Engineer: How does an antibody grip a helical surface where small hydrophobic side chains lie among charged ones? That is the problem posed by this site on an Hpt domain protein from Pirellulaceae.

The target is: MNPTPNSLPDLRQLNQRLALHGVRVQAFLDGLTPRLDQLVRAVAEGNMAEVGRTSHFIHRCCDVYGYDDLAVKAGEVCQAAAACESMEVVGRKVVRLVGAFGRTSEGGQVTMAT

The starting Fv is: VH: QVQLQQSRAELARPGASVKMSCKASGYIPPVLFIQWVKQRPGQALEWIGYIVVQVNYAKNNQKFKDKATLTADKSSSTAYMQLSSLTSDDSAVYYCARQEGPNRYWGQGTTLTVSS VL: DIVLTQSPAILSVTPGDSVSLSCRASQSVSNYLHWYQQRSHESPRLLITYATSLASGIPSRFSGNGSGTDFTLNINSVETEDFGMYFCQQTYSSTLTFGGGTKLEIK

Computed backbone of the complex, before any changes:
Amino acid sequence: MNPTPNSLPDLRQLNQRLALHGVRVQAFLDGLTPRLDQLVRAVAEGNMAEVGRTSHFIHRCCDVYGYDDLAVKAGEVCQAAAACESMEVVGRKVVRLVGAFGRTSEGGQVTMAT
Amino acid sequence: QVQLQQSRAELARPGASVKMSCKASGYIPPVLFIQWVKQRPGQALEWIGYIVVQVNYAKNNQKFKDKATLTADKSSSTAYMQLSSLTSDDSAVYYCARQEGPNRYWGQGTTLTVSS
Amino acid sequence: DIVLTQSPAILSVTPGDSVSLSCRASQSVSNYLHWYQQRSHESPRLLITYATSLASGIPSRFSGNGSGTDFTLNINSVETEDFGMYFCQQTYSSTLTFGGGTKLEIK
């Protein structure tokens, strides 16, 4: 009798359980900080290839660690870049993503710098 | 066409505070990224921090955490930097800079002189 | 913080010489390295972005190469307007840093 595929744990669920540890949350935020900065600068420079690459990385990291709202917003940036939408449209989506990161910081400080 | 206009030179006494401005004009993109840089006479450039004007999202260099406060006014496309507890080491030219495409545009600089 | 070390501190040349300026990072910054020129009493001017990309309006005698930790700015046939200070900057980390600068001066 073959084991069913349903008995295998979802990799996403396993990673989400690991992300519930406070130390791992801080390491995640610290590791994303340079990428969010790079994303903002890439938008300002008009570098759509870099926008696509950096937003995809942010999307993957947020998805793995279970930050679903941030993952959705980063995915929207990545999809807009892949669809060759204007930098005006992409930039507005980046502002929403950056705003969501900023709301996680007390006192208006940079979320990426903690 | 893309311009940054910085506020006038400042003369201050030790222990005082000053607030400088950097107004963007021309095309204002959805991500208006304004950096601040310090340069003492004959010295290298020091990065103070940046702000994304549209969301008032700021990051300070930890060296300047207690010295510089970055704020912005979205409606006027203006970034502000307040320097507190001034000492003679704060005497410098302060630049703001923004990016448009492959170019970075710099303001003209604001000279701060702190003298007793 | 990522430390950028520029060498030499002073480079004395004659117009027409070709020169290379070094910037070394204390850890990898990938290609997130940019070069600036600053003439006396002027604002900085971007020359090279992302290690190798020439900024708009910059003469083709300027070029950049490198990645990771070792970067070079090249000036082919130095002109009199090229004398001044040159700085590198990294934008890889959350704390941006500049190099100490290289002064390019007439011999």

Analyst: The structures are computed, and each replacement's effect is inferred from how a prediction model scores the interface, so nothing here is measured. H: and L: mark the binder's heavy and light chains, numbered sequentially along each, and unprefixed residues belong to the target. Every round starts from the incumbent, the best design so far.

Engineer: H:Gly101 in CDR-H3 makes a backbone-to-backbone hydrogen bond with Ala44. What does H:Gly101→Lys do?

Analyst: It brings a large predicted loss. The bond disappears, and lysine only grazes Ala44, Glu45 and Gly46. A long side chain probably cannot fit against this helix end.

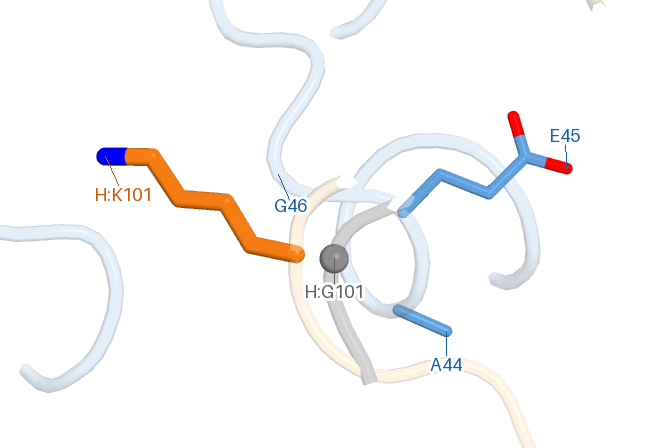
H:Gly101→Lys beside Ala44, Glu45 and Gly46, with the old residue gray, the new orange and the target blue. In every panel, a dashed line is a polar contact in that particular model; the text counts only contacts that most of the models share.

Engineer: H:Tyr27 in CDR-H1 hydrogen-bonds to Glu88. And H:Tyr27→Phe?

Analyst: That scores below the incumbent. Phenylalanine holds no lasting contact, and H:Arg104 ends up near the similarly charged Arg41. The hydroxyl seems to be what ties this ring to the target.

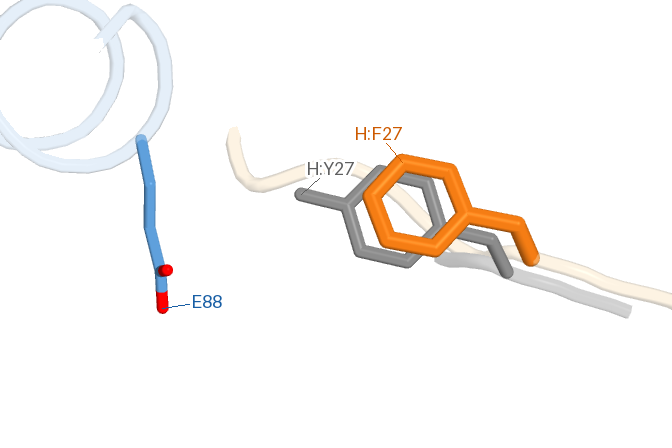
H:Tyr27→Phe beside Glu88.

Engineer: Back at the backbone bond to Ala44, what about H:Gly101→Ser?

Analyst: Predicted affinity is far lower. Serine keeps that bond and adds one to the Glu45 backbone, so the contacts don't explain it. With lysine also losing, the loop may need a conformation that glycine adopts most easily.

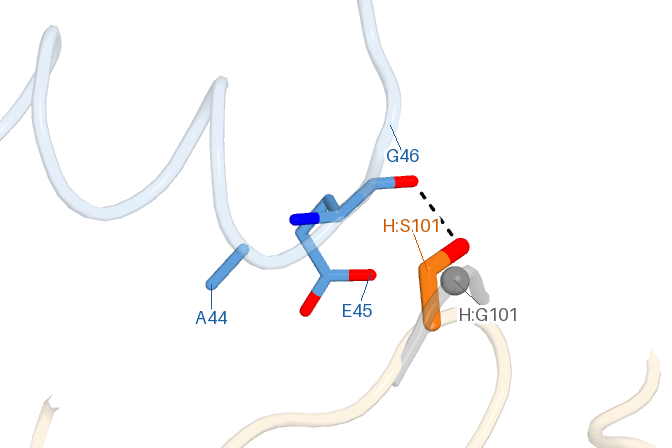
H:Gly101→Ser with Ala44, Glu45 and Gly46.

Engineer: H:Gln99 in CDR-H3 rests against Ala44 and Glu45. How does H:Gln99→Glu fare?

Analyst: It underperforms badly in silico. No reliable binding arrangement emerges, so repulsion from Glu45 is only a plausible guess.

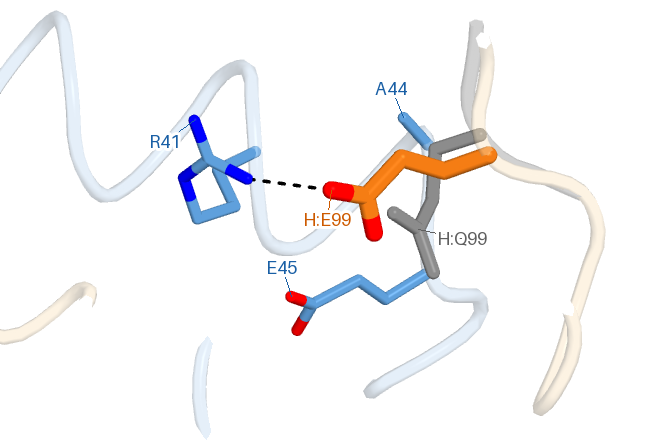
H:Gln99→Glu with Arg41, Ala44 and Glu45.

Engineer: H:Val55 in CDR-H2 touches Val95. What comes of H:Val55→Ala?

Analyst: A predicted gain, making this the incumbent. Alanine meets Val98, while H:Gln54 picks up Val95 and H:Tyr57 reaches Leu36. Removing the branched side chain probably lets the loop settle against the helices.

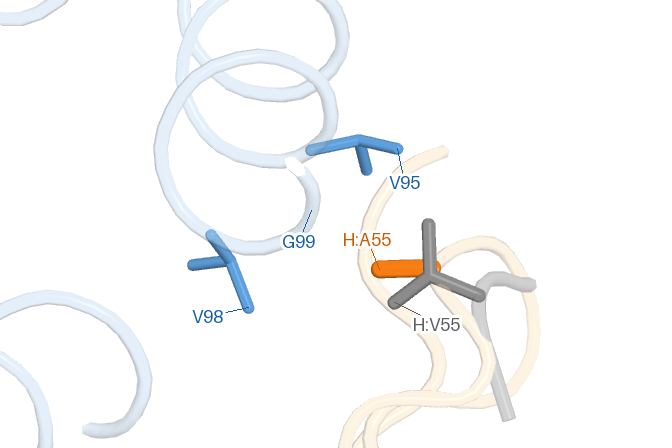
H:Val55→Ala near Val95, Val98 and Gly99.

Engineer: H:Phe33 in CDR-H1 lies against Val40, Arg41 and Ala44. What about H:Phe33→Leu?

Analyst: It scores above the incumbent and is carried forward. Leucine touches the same residues, so the contacts offer no explanation, though a flexible aliphatic group may fit more comfortably than a ring.

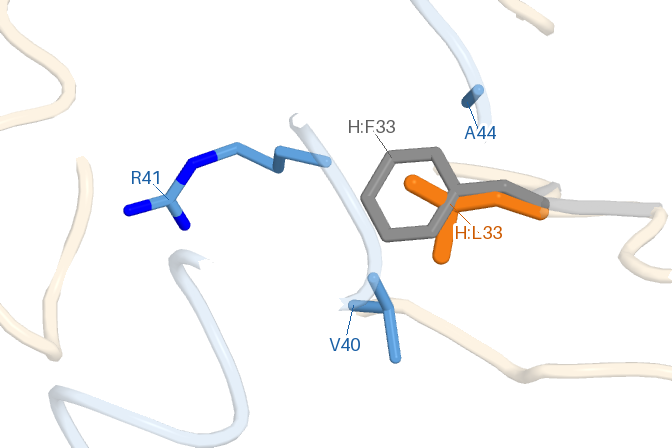
H:Phe33→Leu with Val40, Arg41 and Ala44.

Engineer: H:Ala55 now sits on Val98. What happens with the reversal, H:Ala55→Val?

Analyst: It is far inferior by the score. Valine only brushes Val95 and Val98, and H:Tyr57 loses Phe101, which suggests that bulk here props the loop away.

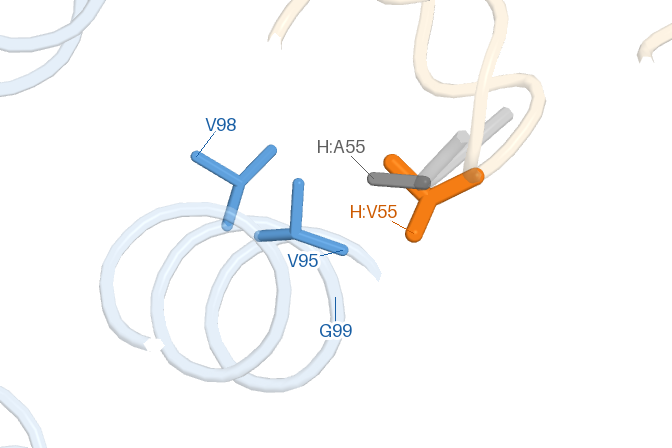
H:Ala55→Val near Val95, Val98 and Gly99.

Engineer: H:Val31 in CDR-H1 contacts Val43, Gly91 and Val94. And H:Val31→Tyr?

Analyst: The score is about level, so the incumbent stays. Tyrosine adds Val40 and Ala44, hydrogen-bonding to the Val40 backbone. However, H:Pro30, H:Tyr50 and H:Ala55 each lose some packing, which may cancel the benefit.

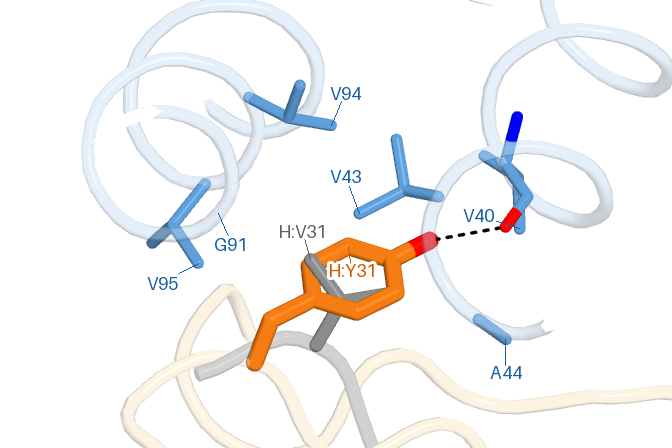
H:Val31→Tyr among Val40, Val43, Ala44, Gly91, Val94 and Val95.

Engineer: H:Gln99 still lies on Ala44 and Glu45. What does H:Gln99→Asp give?

Analyst: A predicted loss. Aspartate keeps Ala44 but puts its negative charge near Glu45, a repulsion that could also account for the glutamate result.

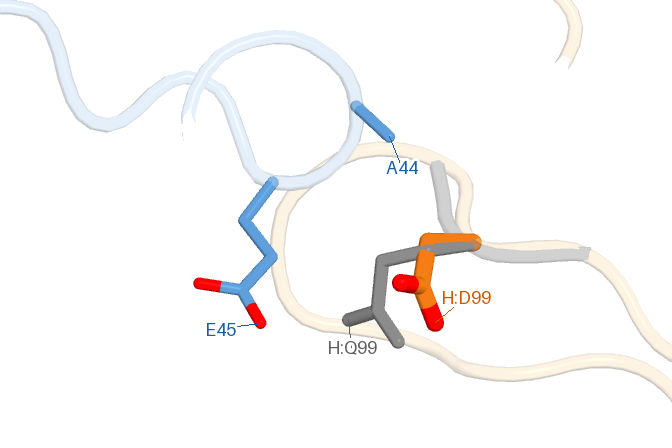
H:Gln99→Asp beside Ala44 and Glu45.

Engineer: And H:Gln99→Ala, facing that same pair?

Analyst: It scores far below the incumbent. Alanine hardly reaches either residue, so avoiding negative charge is apparently not enough. Glutamine probably supplies reach as well as neutrality.

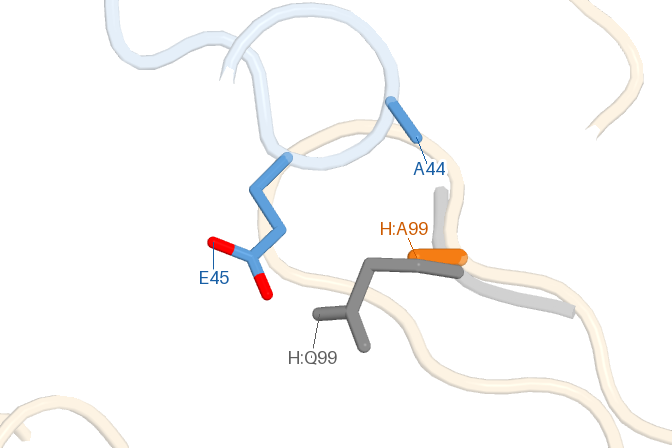
H:Gln99→Ala beside Ala44 and Glu45.

Engineer: This round combines H:Pro30→Val, H:Tyr57→Trp and L:Tyr50→Lys. The CDR-H1 proline touches Glu88, Gly91 and Arg92, the CDR-H2 tyrosine covers Leu36, Val98, Phe101 and Gly102, and the CDR-L2 tyrosine hydrogen-bonds to Glu45. What follows?

Analyst: Predicted affinity is much lower, and the binder shifts. Valine keeps proline's partners, but tryptophan loses Phe101 and Gly102, and lysine scarcely meets Glu45 despite its opposite charge. Losing either tyrosine could matter, but the blame cannot be separated.

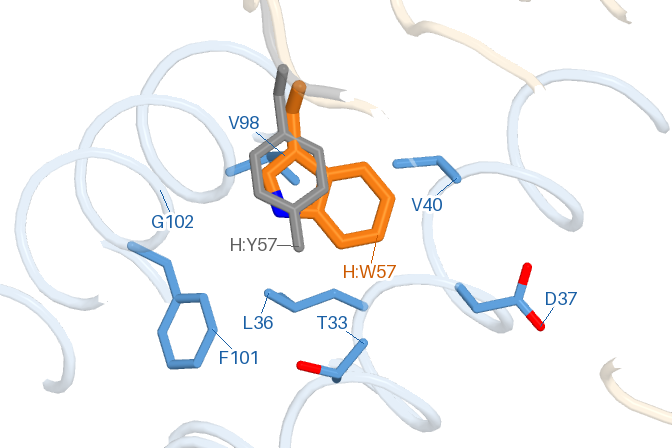
H:Tyr57→Trp with nearby residues including Leu36, Val98, Phe101 and Gly102.

Engineer: What about H:Leu33→Phe, H:Ala55→Val and H:Asn103→Tyr together? The leucine contacts Val40, Arg41 and Ala44, the alanine meets Val98, and the CDR-H3 asparagine has no stable partner.

Analyst: The combination underperforms heavily in silico. Phenylalanine drops Arg41, valine only skims Val95 and Val98, and tyrosine finds no partner. Valine alone causes a large loss on this incumbent, so it may suffice here.

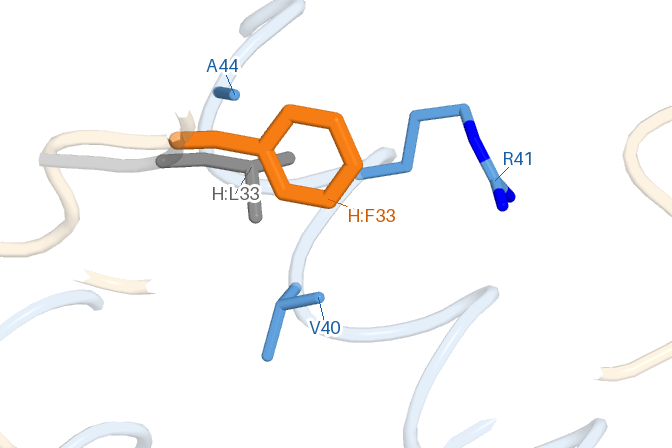
H:Leu33→Phe with Val40, Arg41 and Ala44.

Engineer: H:Pro102 in CDR-H3 just grazes Glu45. Does H:Pro102→His matter?

Analyst: The prediction is essentially unchanged, and proline stays. Histidine makes no persistent contact, suggesting that this position contributes little directly.

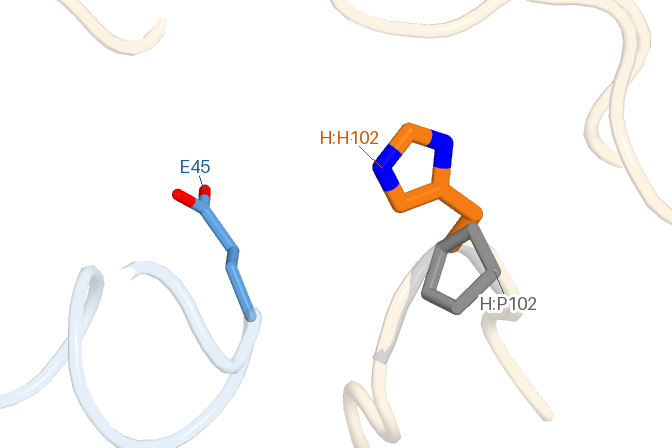
H:Pro102→His near Glu45.

Engineer: H:Tyr50 in CDR-H2 hydrogen-bonds to Asp37 and leans on it and Val40. What does H:Tyr50→Gly do?

Analyst: It scores about the same and is not kept. Glycine contacts nothing, but the binder moves so that H:Tyr57 hydrogen-bonds to Asp37 and H:Lys59 lies against it. These neighbours may compensate, although H:Tyr57 gives up Phe101 and Gly102.

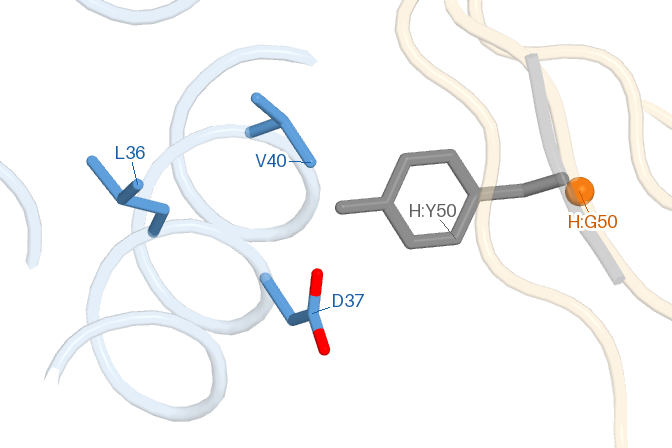
H:Tyr50→Gly with Leu36, Asp37 and Val40.

Engineer: In the same loop, H:Val52 touches Val40. How about H:Val52→Met?

Analyst: It is inferior by the score. Methionine also reaches Val95 and Val98, but the binder is displaced, and H:Val31, H:Tyr50 and H:Tyr57 each lose some packing. The extra length seems to come at their expense.

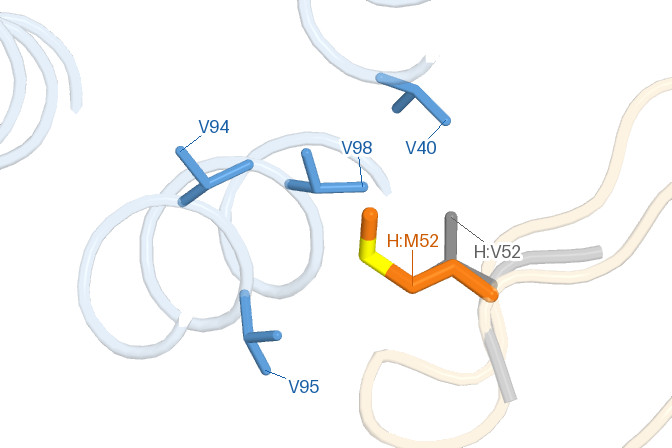
H:Val52→Met among Val40, Val94, Val95 and Val98.

Engineer: L:Tyr92 in CDR-L3 is in marginal contact with Gln38. And L:Tyr92→Phe?

Analyst: Neither a clear predicted gain nor a loss, so the incumbent stands. Phenylalanine has no steady partner, and the hydroxyl appears dispensable.

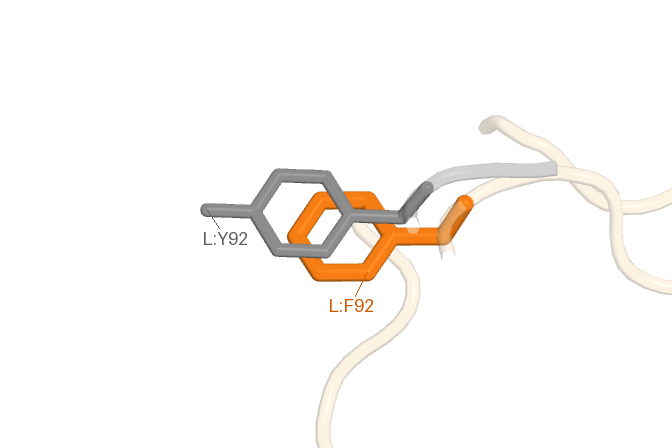
L:Tyr92→Phe, with no target residue close enough to draw.

Engineer: H:Tyr57 spans Leu36, Val98, Phe101 and Gly102. What is the result of H:Tyr57→Arg?

Analyst: Predicted affinity is lower. Arginine forms a salt bridge with Asp37 and retains Val98, but the binder shifts and the ring's other contacts vanish. An ion pair probably cannot repay that broad packing.

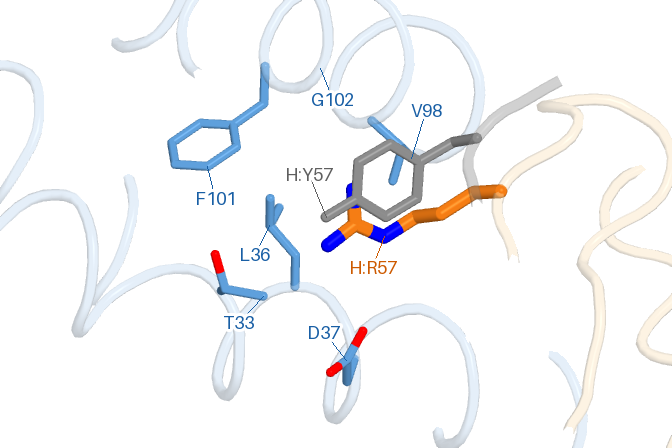
H:Tyr57→Arg with Thr33, Leu36, Asp37, Val98, Phe101 and Gly102.

Engineer: Take H:Val31→Phe, H:Glu100→Asp and L:Tyr92→Ser together. The valine contacts Val43, Gly91 and Val94, while the CDR-H3 glutamate only brushes Ala44, as the tyrosine does Gln38. How do they fare?

Analyst: They outperform the incumbent in silico, and all are kept. Phenylalanine retains valine's partners and adds Val40, Ala44 and Val95. Aspartate still only brushes Ala44, and serine has no stable contact. Elsewhere, H:Val52 gains Val98 and L:Ser94 gains Asp37, while H:Pro30, H:Leu33 and H:Ala55 shed some packing. Filling the hydrophobic patch is a plausible reason, but no replacement is isolated, and tyrosine covers similar ground without a gain.

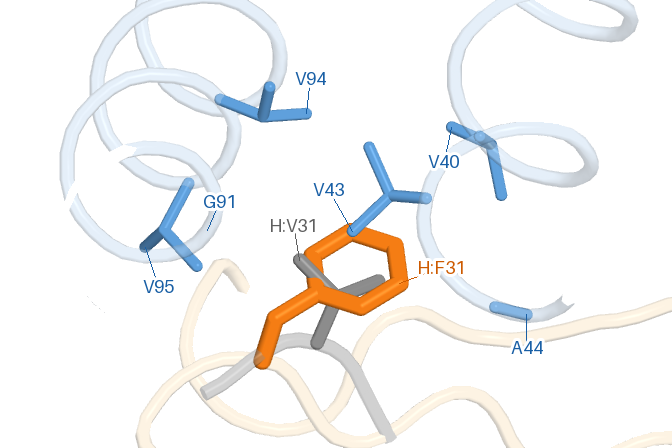
H:Val31→Phe among Val40, Val43, Ala44, Gly91, Val94 and Val95.

Engineer: Which design comes out best overall?

Analyst: That one, carrying H:Val31→Phe, H:Phe33→Leu, H:Val55→Ala, H:Glu100→Asp and L:Tyr92→Ser. It scores far above the start, with a confidently predicted interface.

Its sequence is: VH: QVQLQQSRAELARPGASVKMSCKASGYIPPFLLIQWVKQRPGQALEWIGYIVVQANYAKNNQKFKDKATLTADKSSSTAYMQLSSLTSDDSAVYYCARQDGPNRYWGQGTTLTVSS VL: DIVLTQSPAILSVTPGDSVSLSCRASQSVSNYLHWYQQRSHESPRLLITYATSLASGIPSRFSGNGSGTDFTLNINSVETEDFGMYFCQQTSSSTLTFGGGTKLEIK

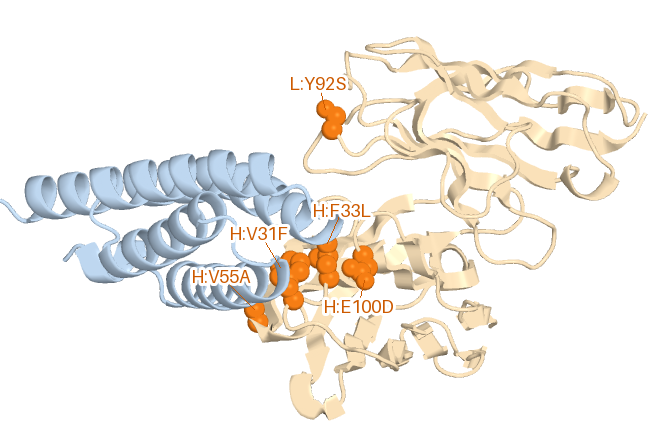
The final complex, with the target pale blue, the binder pale orange and side chains that differ from the start as orange spheres.

Engineer: So what does this target want from a binder?

Analyst: The predictions favor carefully sized hydrophobic groups over the patch around Val40, Ala44, Val95 and Val98. That means leucine at H:33, valine at H:52 and a small alanine at H:55, with room for an aromatic ring at H:31. H:Tyr57 extends the cover to Phe101 and Gly102.

Around that patch, they favor H:Tyr27 bonding to Glu88, neutral H:Gln99 beside Glu45, and H:Gly101 against the Ala44 backbone. The best model also pairs L:Tyr50 with Glu45, H:Tyr50 and H:Lys59 with Asp37, and the CDR-L3 backbone with Arg41, although H:Tyr50 appears replaceable. H:102 and L:92 tolerate the changes tried.

They argue against lysine or even serine at H:101, an acid or alanine at H:99, extra bulk at H:52 or H:55, and trading the H:Tyr57 ring for a salt bridge.